Scientist: The target is the transcriptional regulator SlyA from Lachnospiraceae: METNIAPGLRFSILDREFKRKLEERANRMGLTAVQLRVLGELSRAESMGACEINQKDLEKALAVTHPTMTEIIKRLEKKKAVICTQSKVDARYKKINCADEYKNIHIELKKMDWEIFNKICAGIPEEDIQTFLKASEKMLENIEK

The starting minibinder is: GPAEHARLERFYTRALRRLLTRGGFGFWMAVFRRIKRRRGIEAALEFARRYAEWASPRVPRRARQ

Here is the predicted structure of the unmutated complex.
């Protein structure tokens, strides 16, 4: 791709490459990328003291519909990657916990994300990377107004 | 005290609204409020502190390893 491509196309190309590489790494673990993200959200929040994470919480985190998250959780439960129990706070909802095998997956997911990013950033000086990250955080803030 | 807890809650809420996507912020807020209800404000603020620390990661040093 040429260096002066429109910003929107540039973002699209980078997003596609990140997703492709993350999917490849998830598949080596016997997971899809979305399954890995669910486990990452669970393990991170649990490691920080969260209690009684339920399906609605995950739907918000991944911005997916209820039927979509239901299917994801069913597949993860079948793989014994998550444990679903009845919530003591709201009996209508299941409490979802990360299985012990995946208790630290959020650390591995963060490592995978940075490894993909660092490979794409090969040859870029550290200060330029930091400037890009700071600028991109402001861009994300502007979107979430 | 209650005033300090309210100040910290507002501080972390503003910080995480900037640092997270809309979905990520919604997730954090729901879990934060659940911890507050079940374990109290101090536990909830510790969750918030750790979450904010995670949400503002530094780039790993590539020459270190």
């Amino acid at each position: 791709m040429e260096t002066n491509i429109a910003p929107g196309l540039r973002f699209s190309i980078l997003d596609r490459e990140f997703k492709r590489k993350l999917e490849e790494r998830a598949n080596r673990m016997g997971l899809t990328a979305v399954q890995l993200r669910v486990l990452g959200e669970l393990s991170r929040a649990e490691s920080m003291g969260a209690c009684e994470i339920n399906q609605k919480d995950l739907e918000k985190a991944l911005a997916v519909t209820h039927p979509t998250m239901t299917e994801i959780i069913k597949r993860l439960e079948k793989k014994k990657a998550v444990i679903c129990t009845q919530s003591k706070v709201d009996a209508r909802y299941k409490k979802i916990n990360c299985a012990d095998e995946y208790k630290n997956i959020h650390i591995e997911l963060k490592k995978m994300d940075w490894e993909i990013f660092n490979k794409i950033c090969a040859g870029i000086p550290e200060e330029d990377i930091q400037t890009f990250l700071k600028a991109s955080e402001k861009m994300l803030e502007n979107i979430e107004k | 005290g209650p005033a300090e807890h309210a100040r910290l809650e507002r501080f972390y809420t503003r910080a995480l609204r900037r640092l997270l996507t809309r979905g990520g912020f919604g997730f954090w807020m729901a879990v934060f409020r659940r911890i507050k209800r079940r374990r109290g404000i101090e536990a909830a603020l510790e969750f918030a502190r750790r979450y904010a620390e995670w949400a503002s990661p530094r780039v790993p040093r590539r020459a270190r390893q």

Colleague: All structures and outcomes here come from comparing computed predictions, not from measurements.

Scientist: What does changing the binder's arginine 50 to valine do? Arg50 lies against target Met48 and hydrogen-bonds to the backbone of Ser47.

Colleague: The modelled interaction gets much weaker. Valine still meets Met48 but cannot make the hydrogen bond, which probably explains the loss.

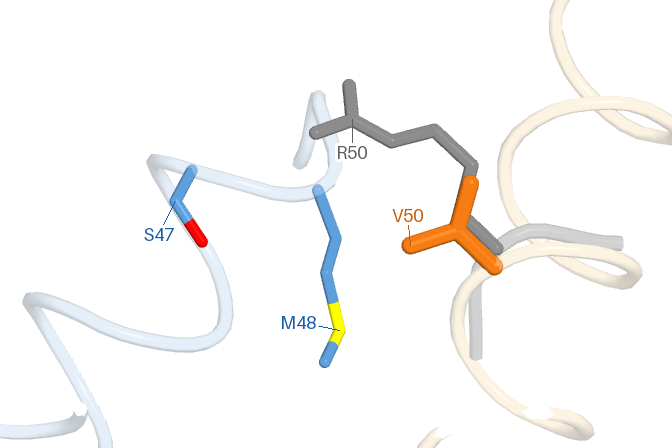
Arginine 50 to valine near Ser47 and Met48, with the old side chain gray, the new one orange and target residues blue. Throughout, dashed lines are the polar contacts of just the one model drawn; only those that persist from model to model count as bonds in the text.

Scientist: And threonine 21 to serine with tryptophan 54 to tyrosine? Thr21 grazes target Glu144, while Trp54 rests on Arg44 and Met48.

Colleague: That weakens the modelled interaction. Ser21 has no lasting contact, while Tyr54 keeps the old partners and adds target His106 and Lys110, with hydrogen bonds. The contacts don't explain the decline.

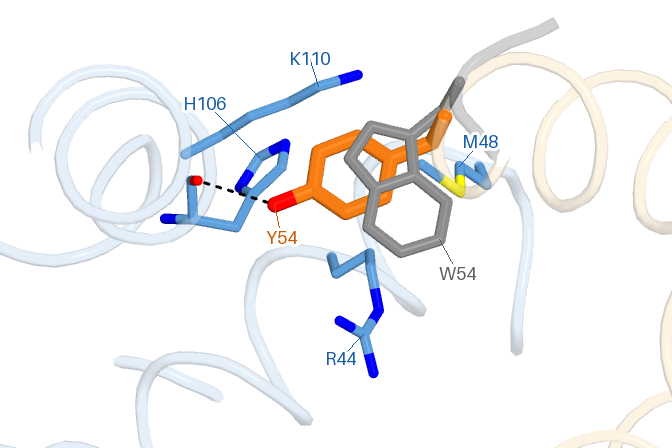
Tryptophan 54 to tyrosine beside target Arg44, Met48, His106 and Lys110.

Scientist: What about glycine 23 to arginine with valine 59 to leucine? Gly23 skims target Lys60 and Ala61, and Val59 contacts Gln130 and Leu133.

Colleague: The predicted interaction is weaker. Arg23 reaches target Ala63, but Leu59 has no stable partner. Either substitution could be responsible.

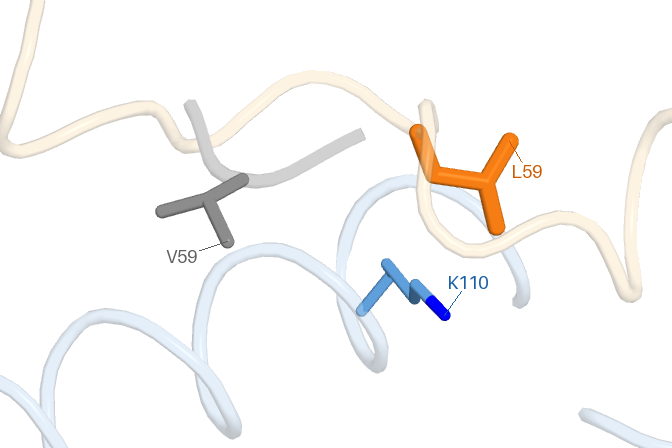
Valine 59 to leucine near target Lys110, with the old binder overlaid on the new pose.

Scientist: Phe47, in the binder's third helix, sits against target Ala45, Met48 and Ala50. Suppose we change phenylalanine 47 to alanine?

Colleague: The modelled interaction becomes far weaker, and the binder has no reliable placement. A methyl group probably cannot cover this nonpolar patch as the ring does.

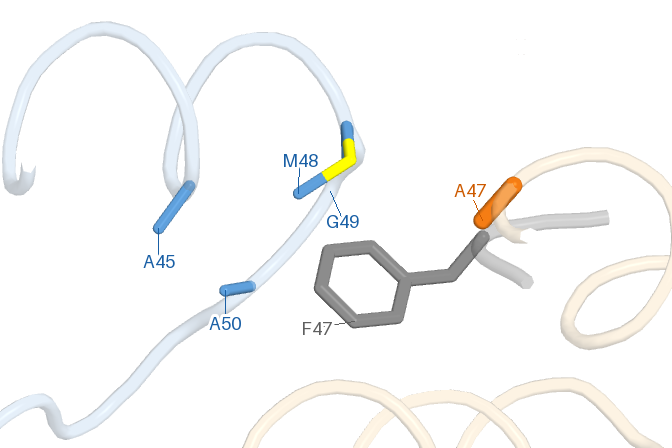
Phenylalanine 47 to alanine beside target Ala45, Met48, Gly49 and Ala50.

Scientist: Back beside target Lys60 and Ala61, how does glycine 23 to valine fare?

Colleague: It gives a much weaker modelled interaction, with uncertain docking. Both designs replacing Gly23 lose ground, so this spot may need glycine's small size or backbone freedom.

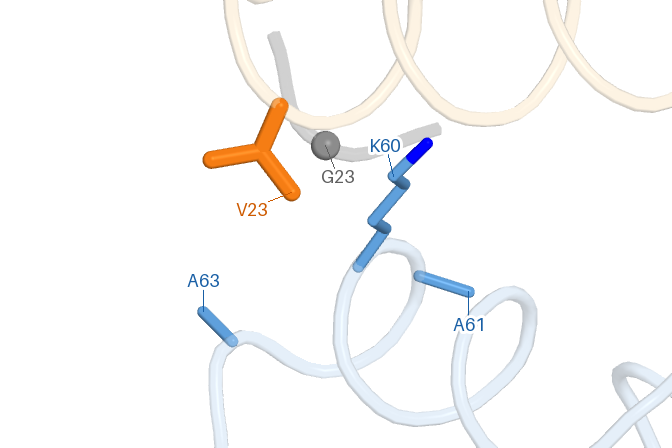
Glycine 23 to valine near target Lys60, Ala61 and Ala63.

Scientist: Its neighbour also brushes target Lys60 and Ala61. What about glycine 24 to glutamine?

Colleague: The modelled interaction gets stronger, and this design becomes the baseline. Gln24 only lightly touches target Glu41, Arg44 and Ala61, so contacts explain little. Glutamine favors helices more than glycine and may steady the binder's second helix.

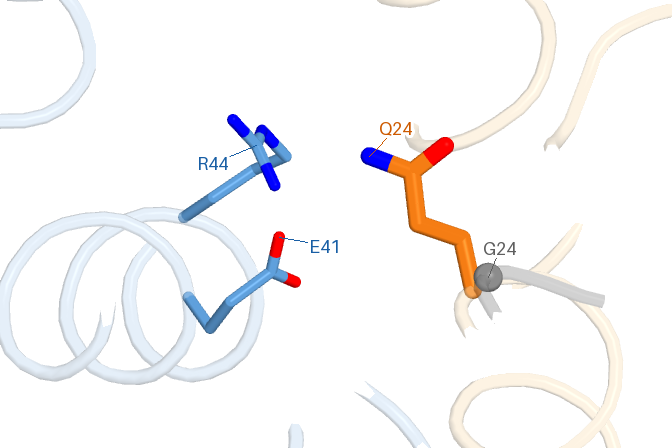
Glycine 24 to glutamine near target Glu41 and Arg44.

Scientist: Next is phenylalanine 27 to leucine with arginine 38 to aspartate. Phe27 covers target Ala45, Ile53, Asp57 and Ala61, while Arg38 salt-bridges to Glu52 and touches Val89.

Colleague: The modelled interaction is weaker than the baseline's. Leu27 retains only Asp57 and Ala61, and Asp38 disengages. Reduced packing and a negative charge near Glu52 are both plausible costs.

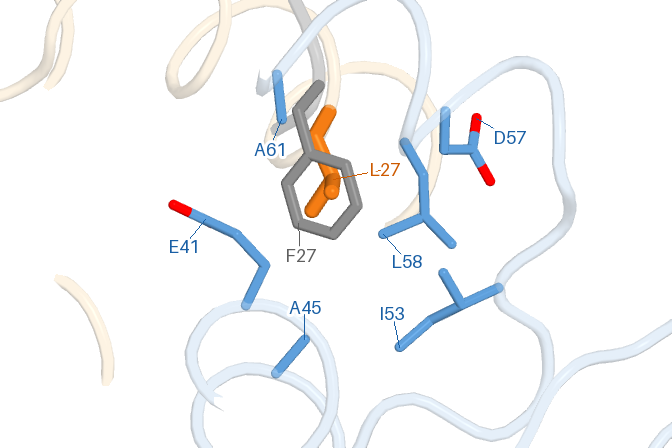
Phenylalanine 27 to leucine among target Ala45, Ile53, Asp57 and Ala61.

Scientist: How about arginine 50 to serine with tryptophan 54 to tyrosine? Arg50 holds target Ser47 and Met48, and in this baseline Trp54 contacts Arg44, Met48, His106 and Lys110.

Colleague: The predicted interaction weakens sharply, leaving no trustworthy arrangement. Serine is probably too short for arginine's hydrogen bond, though tyrosine may contribute too.

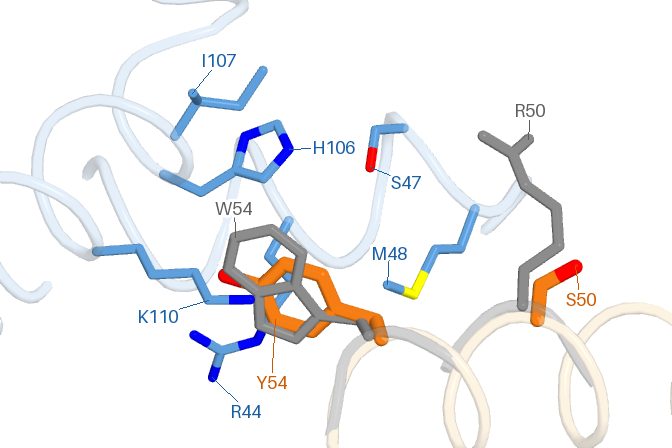
Arginine 50 to serine and tryptophan 54 to tyrosine near target Arg44, Ser47, Met48 and His106.

Scientist: And glutamine 24 to isoleucine with phenylalanine 47 to isoleucine? Gln24 grazes target Glu41, Arg44 and Ala61, while Phe47 covers the Met48 patch.

Colleague: This design is much weaker in its modelled interaction, and its contacts are uncertain. That fits a need for the ring at 47, but the helpful glutamine is also gone.

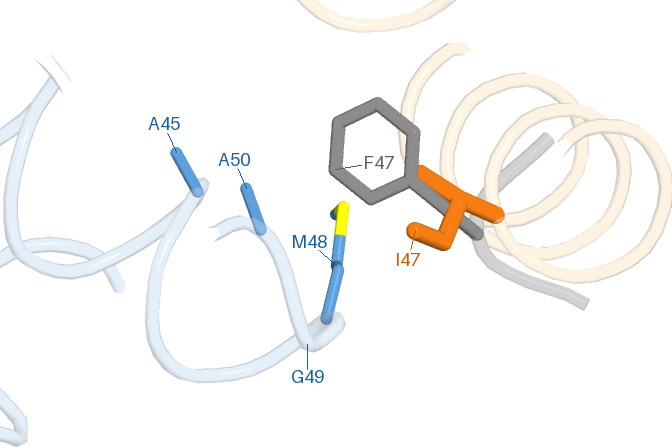
Phenylalanine 47 to isoleucine beside target Ala45, Met48, Gly49 and Ala50.

Scientist: What of arginine 38 to tyrosine with arginine 50 to tryptophan? Those arginines bond to target Glu52 and Ser47, respectively.

Colleague: A far weaker modelled interaction results, with no dependable pose. The rings probably cannot reproduce the arginines' charge and flexible reach.

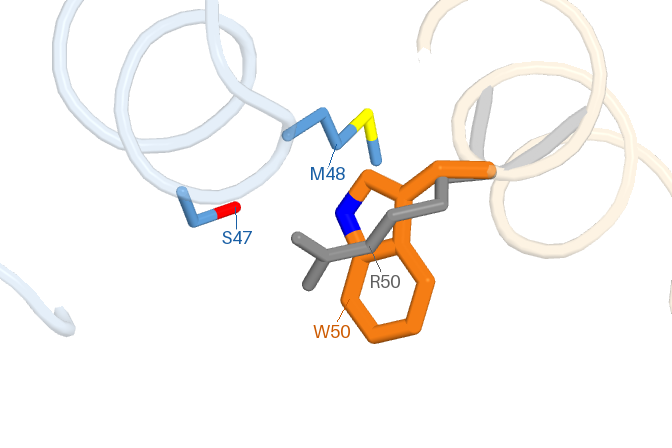
Arginine 50 to tryptophan near target Ser47 and Met48, with the variant overlaid on the earlier pose.

Scientist: Consider leucine 20 to glutamate with valine 31 to isoleucine. Leu20 has no consistent partner, and Val31 touches target Ala50.

Colleague: The modelled interaction gets much weaker. Glu20 makes no steady contact and Ile31 keeps Ala50. Binder Trp28 now meets target Arg44, Ala45 and Met48, while binder Phe27 loses Ile53, suggesting a shifted fit.

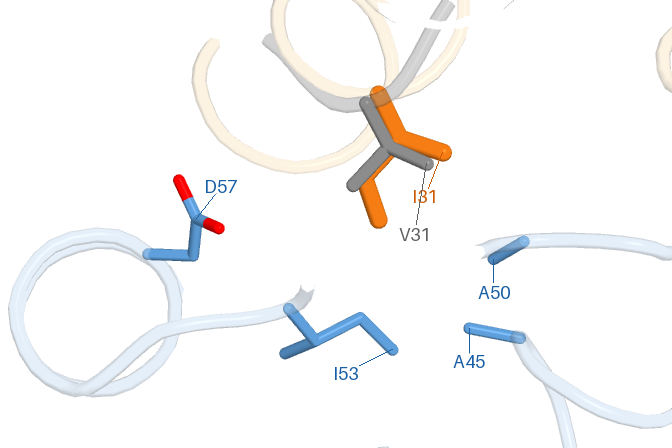
Valine 31 to isoleucine near target Ala45, Ala50, Ile53 and Asp57.

Scientist: What if valine 31 to isoleucine comes with tryptophan 54 to phenylalanine? Val31 meets target Ala50, and Trp54 spans Arg44, Met48, His106 and Lys110.

Colleague: Together they strengthen the modelled interaction, and both enter the baseline. Ile31 adds target Ile53. Phe54 keeps tryptophan's partners, adding Ile107 and a backbone hydrogen bond with Lys110, and binder Gln24 hydrogen-bonds to target Glu41. Snugger nonpolar packing is a likely reason, though neither substitution is isolated.

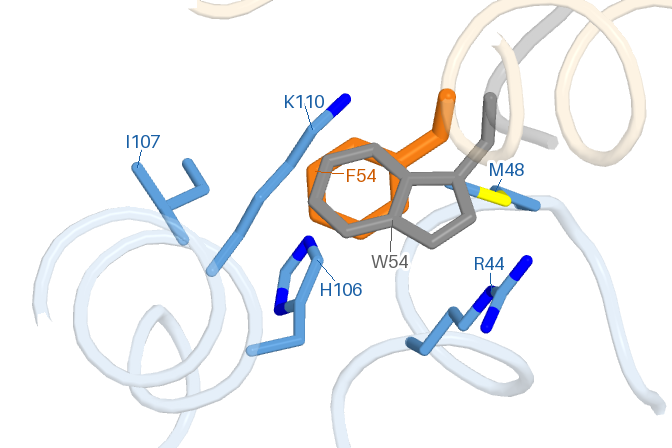
Tryptophan 54 to phenylalanine among target Arg44, Met48, His106, Ile107 and Lys110.

Scientist: Gly26 only just reaches target Lys60. Does glycine 26 to arginine matter?

Colleague: The modelled interaction is about unchanged, so the baseline stays. Arg26 lies along Lys60, where like charges may offset the added packing.

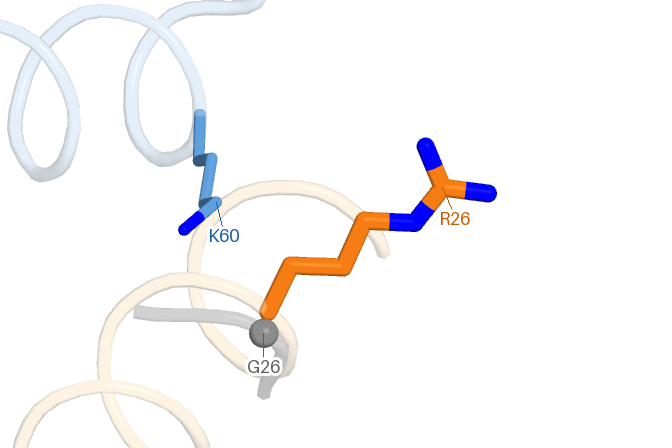
Glycine 26 to arginine beside target Lys60.

Scientist: And leucine 20 to phenylalanine? This loop residue now brushes target Arg44.

Colleague: It greatly weakens the modelled interaction. Phe20 brushes Arg44 too, so the contacts offer no explanation. Since the glutamate design also suffers, leucine may help shape the binder's own loop.

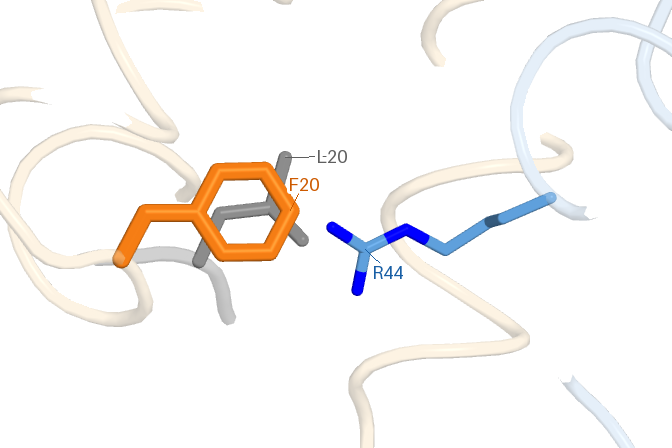
Leucine 20 to phenylalanine beside target Arg44.

Scientist: How about isoleucine 31 to lysine with isoleucine 35 to tryptophan? Ile31 rests on target Ala50 and Ile53, and Ile35 skims Gly49, Ala50 and Cys51.

Colleague: The predicted interaction is far weaker, and the binder cannot be placed confidently. Charge or bulk against this target loop may prevent a close fit.

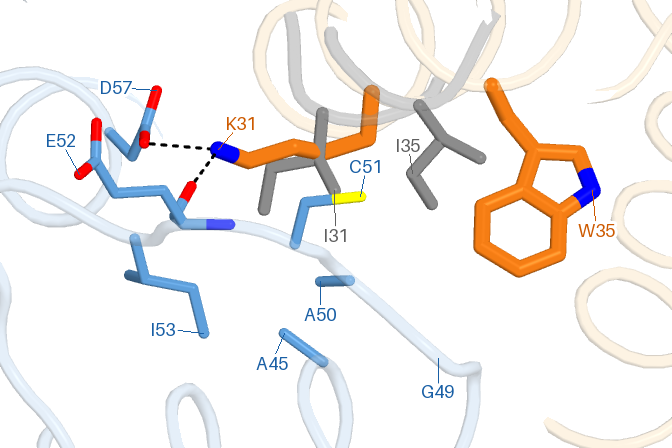
Isoleucine 31 to lysine and isoleucine 35 to tryptophan near target Gly49, Ala50, Cys51 and Ile53.

Scientist: What about threonine 21 to histidine with arginine 34 to tyrosine? Thr21 has no steady partner. Arg34 touches target Cys51, hydrogen-bonds to the Glu52 backbone and salt-bridges to Asp57.

Colleague: The modelled interaction turns much weaker, without a credible pose. Tyrosine cannot supply that salt bridge, a likely cost, although His21 may also matter.

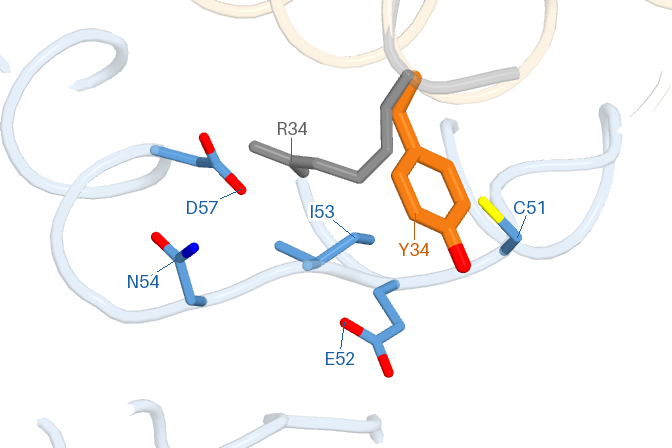
Arginine 34 to tyrosine near target Cys51, Glu52 and Asp57, with the variant overlaid on the earlier pose.

Scientist: At the same site, what of arginine 34 to asparagine, along with proline 60 to isoleucine? Pro60 leans on target Trp114.

Colleague: Again the modelled interaction is far weaker and the placement unreliable. Asparagine is short and neutral, so this also points toward Arg34, but losing proline could alter the binder's fourth helix.

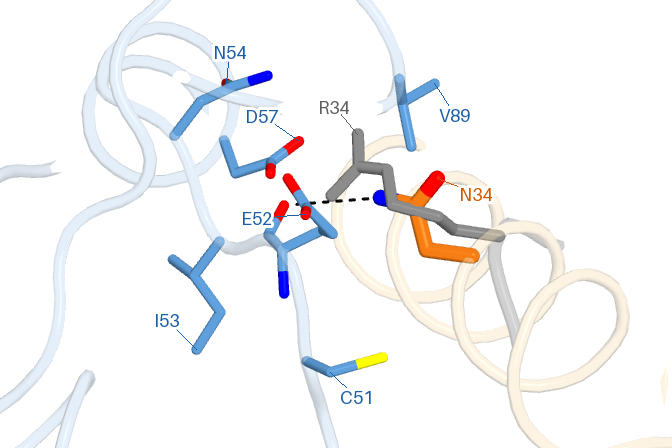
Arginine 34 to asparagine near target Cys51, Glu52 and Asp57.

Scientist: And threonine 21 to tyrosine with arginine 39 to methionine? Thr21 is unengaged, while Arg39 hydrogen-bonds to the backbone of target Gly49.

Colleague: The pair makes the modelled interaction much weaker. Tyr21 finds no stable partner, Met39 merely grazes target Cys51, and binder Phe27 loses a contact with target Glu41. The missing hydrogen bond may matter, as may the altered binder loop.

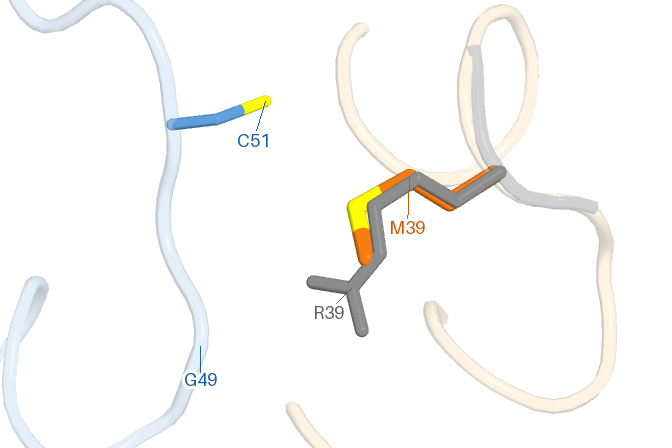
Arginine 39 to methionine near target Gly49 and Cys51.

Scientist: What happens with phenylalanine 27 to methionine and serine 56 to aspartate? Phe27 contacts target Glu41, Ala45, Ile53, Asp57 and Ala61, and Ser56 has a backbone hydrogen bond with Lys110.

Colleague: The modelled interaction gets stronger, making this the baseline. Met27 keeps Glu41, Asp57 and Ala61 and adds Leu58, while binder Gln24 now also packs against Glu41. Asp56 sits near target Glu137, a like-charge pairing that doesn't explain a gain. Flexible methionine may fit better, but the two effects cannot be separated.

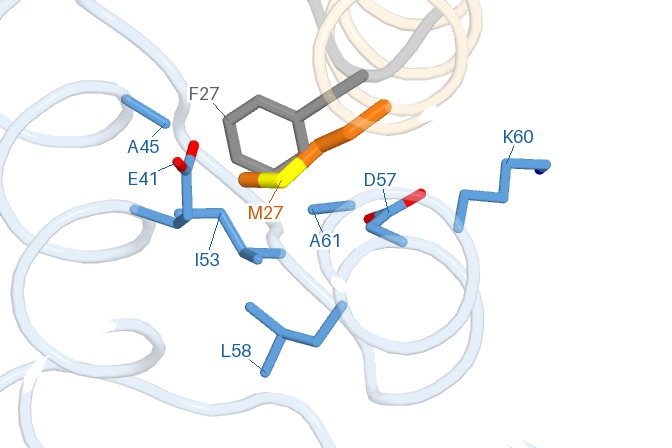
Phenylalanine 27 to methionine among target Glu41, Asp57, Leu58 and Ala61.

Scientist: Which design ranks highest overall?

Colleague: That one, carrying Gln24, Met27, Ile31, Phe54 and Asp56. Its interface is confidently predicted, and its modelled interaction is far stronger than the starting design's. Its sequence is: GPAEHARLERFYTRALRRLLTRGQFGMWMAIFRRIKRRRGIEAALEFARRYAEFADPRVPRRARQ

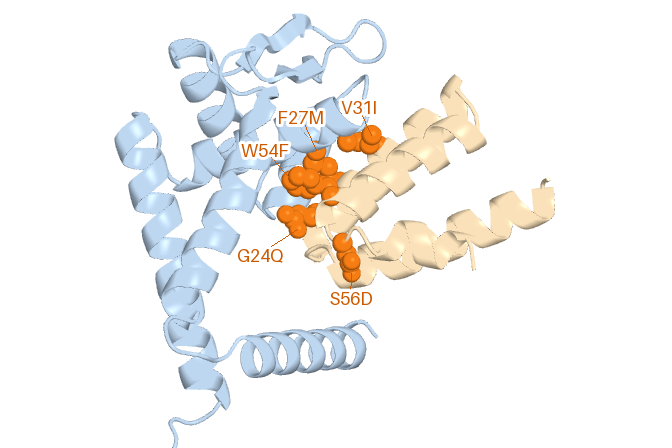
The whole final complex, with the target pale blue, the binder pale orange and side chains that differ from the start as orange spheres.

Scientist: So what does this target want from a binder?

Colleague: The predictions favor nonpolar packing bordered by arginines. Binder Phe47, Tyr51 and Phe54 gather around target Met48, binder Ile31 covers Ala50, and binder Met27 reaches Leu58 and Ala61. Glutamine suits position 24, beside target Glu41. Binder Arg34 and Arg38 pair with target Asp57 and Glu52, while Arg39 and Arg50 bond to the target backbone at Gly49 and Ser47.

They disfavor shrinking binder Phe47, removing those arginines, replacing Leu20 or Gly23, and combining charge at 31 with bulk at 35. The evidence is firmest at binder positions 20, 23, 24, 47 and 50, where single substitutions isolate the effect.